User: What is the target, and where does the binder sit?

Reply: The target is Cbl, an HTH-type transcriptional regulator from Pseudomonadota, possibly just one domain of it. The binder, a 76-residue miniprotein, pairs with its strands and rests against neighboring helices and loops. All structures and binding effects here are computed, not measured.

User: Here is the target: MVTEFKRAFPRVHLVLHQASPEELVRLLLAGDADIGIATEAVTEVPELVSFPYYSWHHCVIAPPEHPLHREPLTLEALAEHPIVTYHHGFTGRAKIDNTFAEAGLAPDIVMAALDADVIKTYVELELGVGIVASMAVDPRRDAGVKVVEGPPLFGQQTSRIAIRRGHYLRSYAYRFIELCAPALNEQSVRQALSPALQE

And the starting binder, our first reference: MVAEISYGDLYYRIERDEETGKPKIYEWKKGEKAESYAEYLGRIPSDSIILKINYLPESKEELEPLIETVAKLIAQ

The opening round changes binder T to V at position 69 and Q to N at position 76. T69 touches target F176, L179 and C180; Q76 hydrogen-bonds to target R175. Is binding better or worse?

Reply: Neither; predicted binding is about equal, so the reference stays. Similarly shaped V69 keeps the same neighbors, while the shorter N76 only grazes target R175, suggesting that bond matters little.

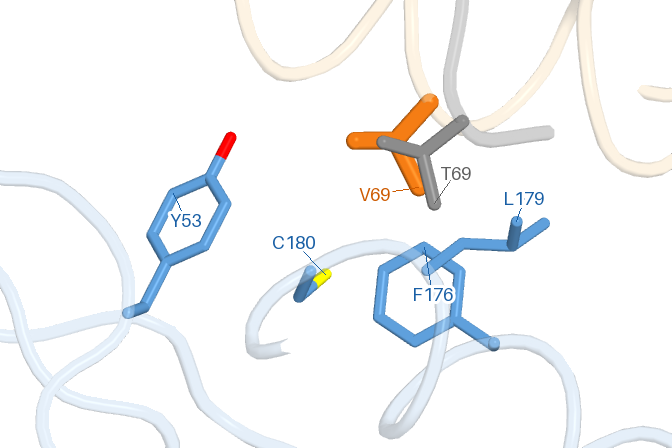
T to V at binder position 69 near target F176, L179 and C180, with the old side chain gray, the new orange and target residues blue. The close-ups each come from a single predicted structure, whose polar contacts are dashed; the discussion ignores those that don't recur across predictions.

User: Would E to Q at position 4 with I to E at position 53 strengthen the grip? E4 pairs with the backbone of target L14 and L16; I53 lies against target L16, I35, I37 and F176.

Reply: No, the predicted grip weakens, and no reliable pose emerges. Burying a charge among hydrophobic residues is the likely cause, though neither substitution is isolated.

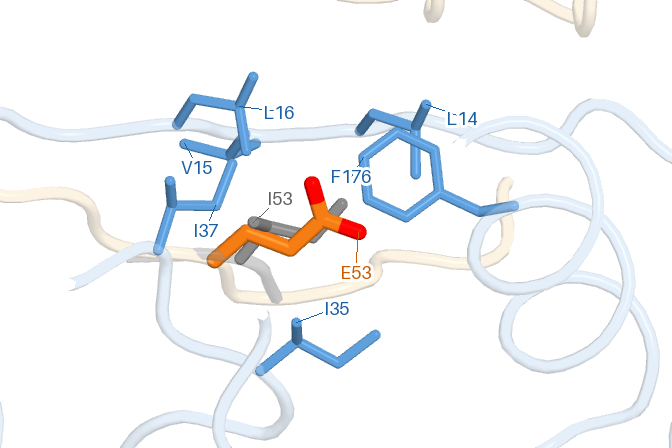
I to E at binder position 53 near target L16, I35 and F176.

User: Take N to F at position 54, a strand residue touching target L27 and A33. Which binds more tightly, variant or reference?

Reply: The variant, by prediction, and it becomes the reference. F54 keeps its backbone bonds to target I35 and I37 and also reaches H17 and A19. The ring probably fills this largely nonpolar space better.

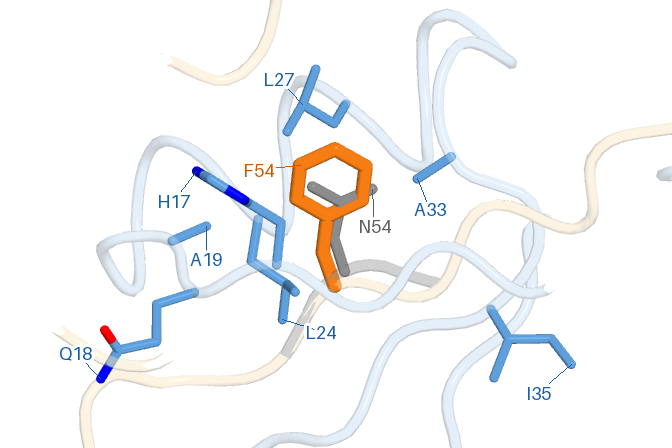
N to F at binder position 54 near target H17, A19, L27 and A33.

User: Is S to T at position 48 with E to L at position 61 better or worse? S48 grazes target R11 and H13; E61 hydrogen-bonds to target Y86 and the A116 backbone.

Reply: Far worse, as modelled. T48 touches target H13, and L61 meets target M135 and A136. Leucine cannot make glutamate's hydrogen bonds, which plausibly explains the drop.

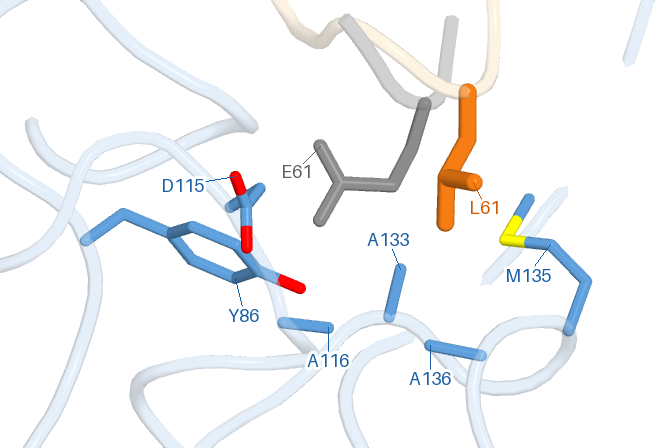
E to L at binder position 61 near target Y86, A116 and M135.

User: Would I to M at position 53 strengthen the grip? The isoleucine still sits among target L16, I35, I37 and F176.

Reply: No, the computed grip is far weaker. M53 keeps the backbone pairing but loses target I37. Hydrophobicity alone seems insufficient; isoleucine's branching near the backbone may suit this strand.

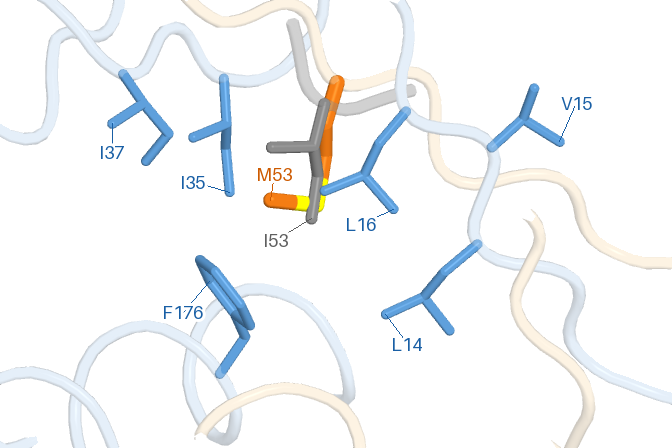
I to M at binder position 53 near target L16, I35, I37 and F176.

User: Compare Y to Q at position 40 plus L to M at position 51 with the reference. Y40 touches target V15; L51 touches target L14, D34, Y172 and A173. Which binds more tightly?

Reply: The variant, by a large predicted margin, so both substitutions carry forward. Q40 adds a hydrogen bond to the target's L16 backbone. Flexible M51 trades target D34 for I35 and F176, apparently a better hydrophobic fit. Either could be responsible.

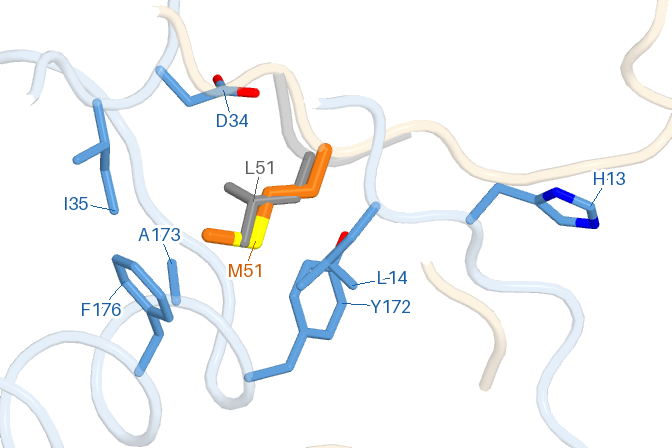
L to M at binder position 51 near target L14, I35, Y172 and F176.

User: Does S to Y at position 59 leave binding better or worse? This loop serine hydrogen-bonds to target T91.

Reply: Worse, in the prediction. Y59 spreads over target Y86, F90, T91, L114 and D115, but the serine's bond goes, as does binder E58's bond to target G92. The bulky ring may displace the loop.

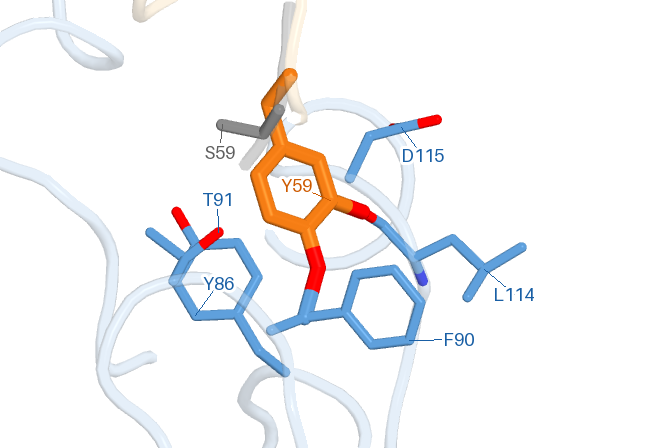
S to Y at binder position 59 near target Y86, F90, T91 and L114.

User: Would M to L at position 51 with S to F at position 59 strengthen the grip? M51 reaches target I35 and F176; S59 bonds to target T91.

Reply: No, it is expected to weaken. L51 loses both those contacts, and F59 merely leans on target T91. Poorer filling and another bulky loop residue could both contribute.

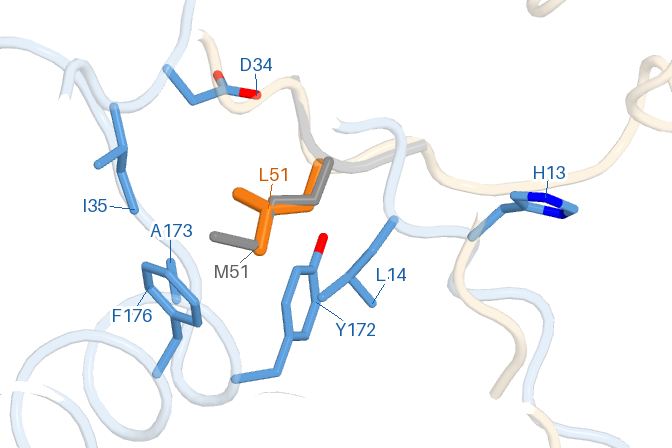
M to L at binder position 51 near target L14, I35 and F176.

User: Consider E to N at position 58 with T to E at position 69. E58 bonds to the backbone of target T91 and G92; T69 bonds to target Y53 and touches F176, L179 and C180. Which design binds more tightly?

Reply: The reference, as computed. N58 retains only target F90, and E69 only target C180. A charge probably suits that hydrophobic helix face poorly, though the loop change may matter too.

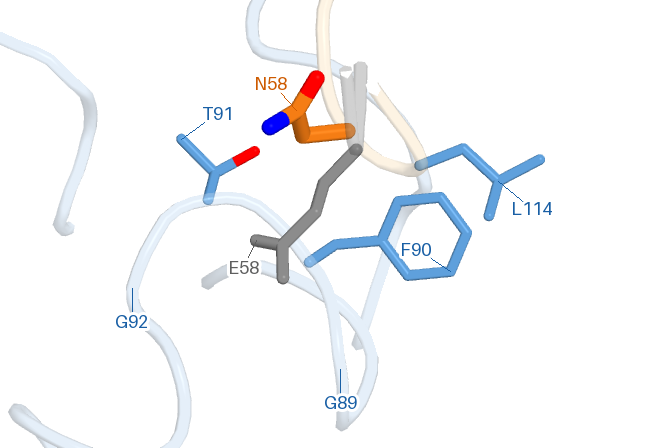
E to N at binder position 58 near target F90, T91 and G92.

User: Is E to D at position 35 with Y to S at position 55 better or worse? E35's backbone bonds to target H17; Y55 covers target L16, H17, Q18 and I37.

Reply: Predicted binding is far worse. D35 has no stable contact, and S55 keeps its backbone pairing but otherwise touches only target I37. Removing the ring likely leaves a gap.

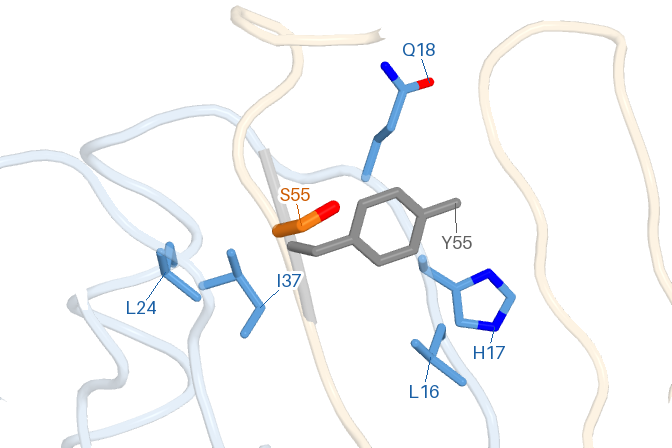
Y to S at binder position 55 near target L16, H17, Q18 and I37.

User: Would E to R at position 4 with S to G at position 48 strengthen the grip? E4 pairs with target L14 and L16; S48 now touches target H13.

Reply: No, the modelled grip weakens. R4 keeps the pairing and adds a bond to target H13, which G48 only brushes. Glycine may loosen the loop, but the contacts don't settle it.

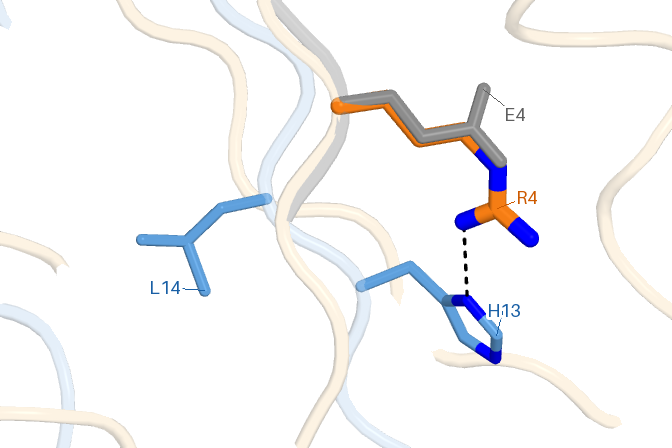
E to R at binder position 4 near target H13 and L14.

User: Compare Y to D at position 37 plus P to F at position 65 with the reference. Y37 rests on target V15 and H17; P65 contacts target Y53 and Y54. Which binds more tightly?

Reply: Prediction favors the reference. F65 meets target Y53 and C180, but D37 loses steady contact, and binder Q40 and L41 leave target V15. The tyrosine may help seat their helix.

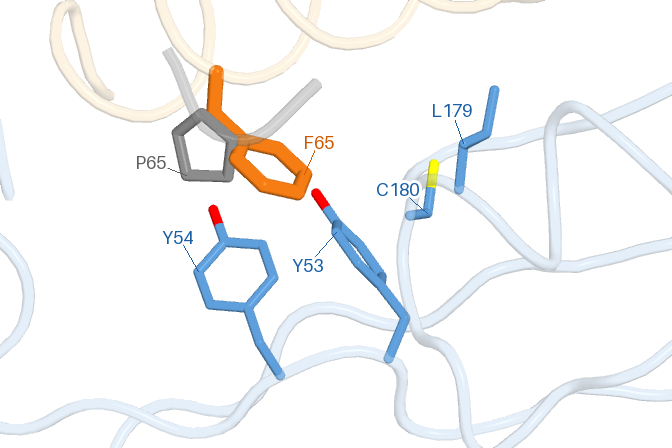
P to F at binder position 65 near target Y53, Y54 and C180.

User: Is S to P at position 36 with I to L at position 53 better or worse? S36 grazes target H17; I53 touches target L16, I35 and F176.

Reply: Far worse, by prediction. L53 keeps those neighbors, while P36 makes no lasting contact and binder Y37 leaves target V15 and H17. Proline may distort the loop, or leucine may fit the strand poorly.

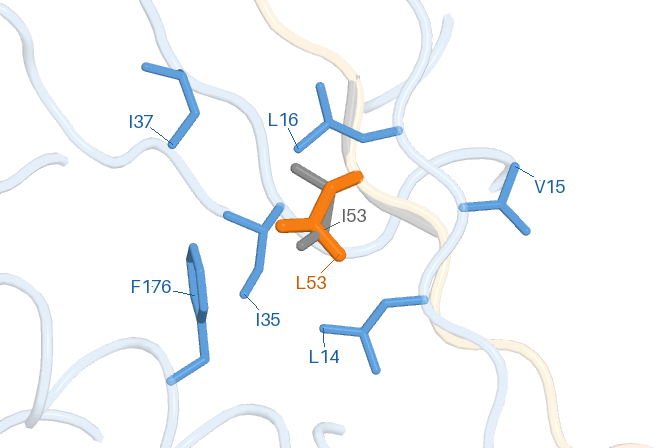
I to L at binder position 53 near target L16, I35 and F176.

User: Would E to V at position 4 with Q to M at position 40 strengthen the grip? E4 pairs with target L14 and L16; Q40 touches target V15 and bonds to the L16 backbone.

Reply: No, it is computed to be far weaker. V4 preserves the pairing, but M40 has no steady contact. Losing glutamine's polar tip is a plausible cause.

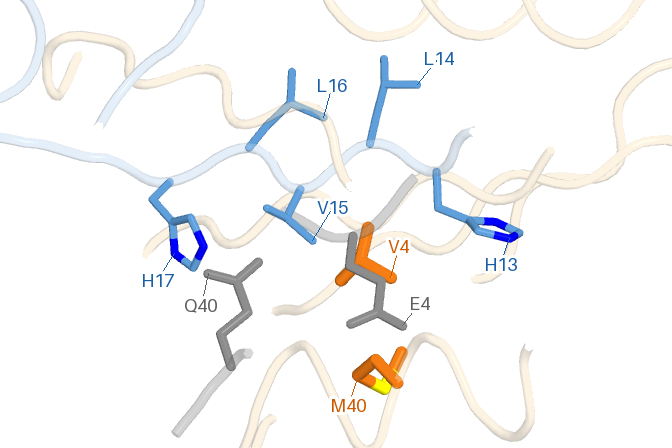
E to V at binder position 4 and Q to M at position 40 near target V15 and L16.

User: Take I to F at position 53 with P to L at position 57. I53 contacts target L16, I35 and F176; P57's backbone bonds to target Q18. Which design binds more tightly?

Reply: The reference, by a wide modelled margin. F53 additionally reaches target L14, while L57 hardly meets target Q18. The ring may crowd the site, and losing proline may slacken the loop.

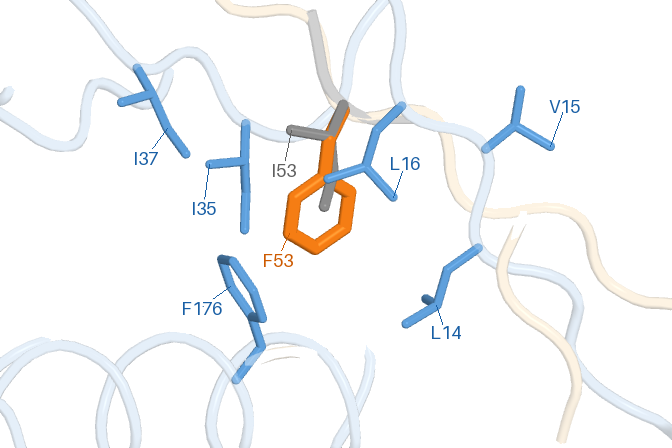
I to F at binder position 53 near target L14, L16, I35 and F176.

User: Is S to T at position 6 with E to P at position 58 better or worse? S6 contacts target L16 and H17; E58 contacts target F90, T91 and G92.

Reply: Worse, as predicted. T6 keeps the same contacts, but P58 loses its hold, and binder S59 and E62 leave target T91. Proline may force an awkward loop shape.

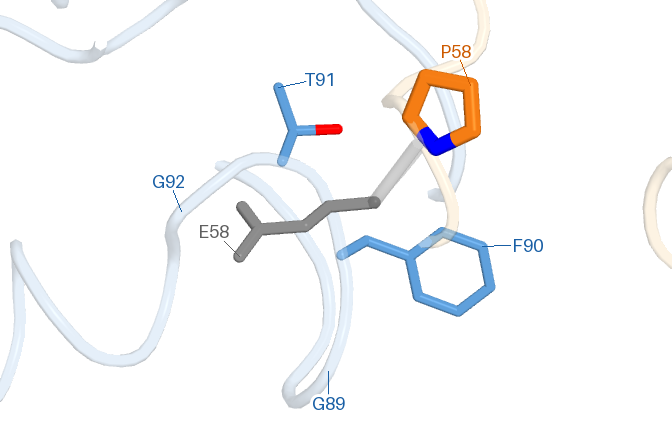
E to P at binder position 58 near target F90, T91 and G92.

User: Would V to I at position 2 with E to M at position 58 strengthen the grip? V2 pairs with target V12 and L14; E58 bonds to the backbone of target T91 and G92.

Reply: Yes, the predicted grip strengthens, and this becomes the reference. I2 adds contact with target H13. M58 only skims the target, so glutamate's bonds appear dispensable, while binder S59 and E62 gain contacts with target T91. That may compensate, but neither substitution is isolated.

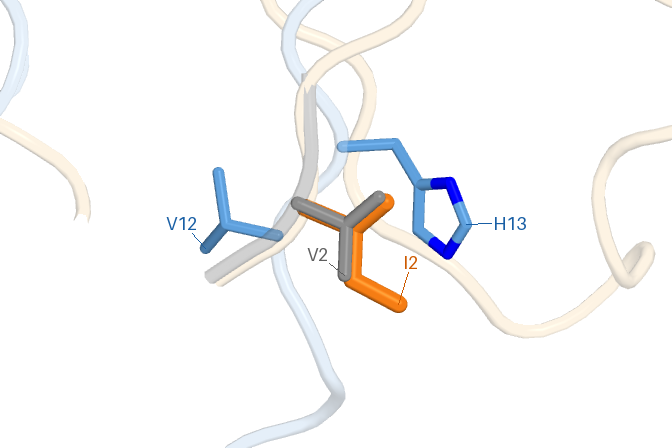
V to I at binder position 2 near target V12 and H13.

User: Which design is best overall?

Reply: That one, predicted to bind far better than the start. It carries I2, Q40, M51, F54 and M58.

Its sequence is: MIAEISYGDLYYRIERDEETGKPKIYEWKKGEKAESYAEQLGRIPSDSIIMKIFYLPMSKEELEPLIETVAKLIAQ

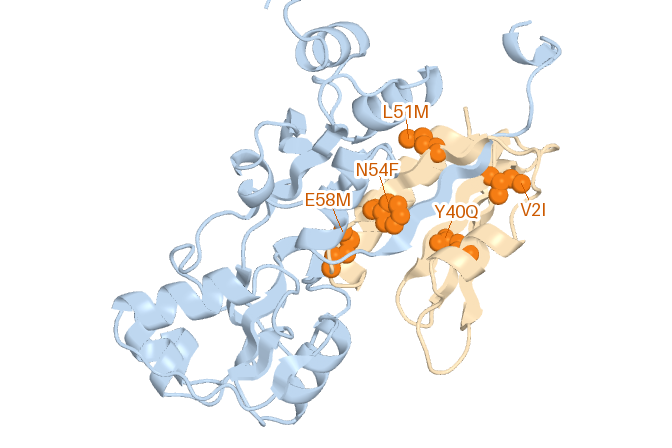
The final complex, with the target pale blue, the binder pale orange and side chains that differ from the start as orange spheres.

User: What does this target want from a binder?

Reply: The predictions favor backbone pairing through binder positions 2 to 6 and 49 to 55, with closely fitted hydrophobic side chains. The clearest preferences are isoleucine at 53, facing target L16, I35 and F176, and phenylalanine at 54, beside target A19 and L27.

Paired substitutions more tentatively support methionine at binder position 51, tyrosines at 37 and 55, and hydrogen-bonding side chains at 40 and 61: glutamine for the target's L16 backbone, glutamate for target Y86. Near target T91, they suggest methionine at binder position 58, while serine at 59 outperforms tyrosine on its own.

They disfavor charges at binder positions 53 and 69, rings at 59, and prolines at 36 and 58. Extra contacts alone do not ensure better predicted binding.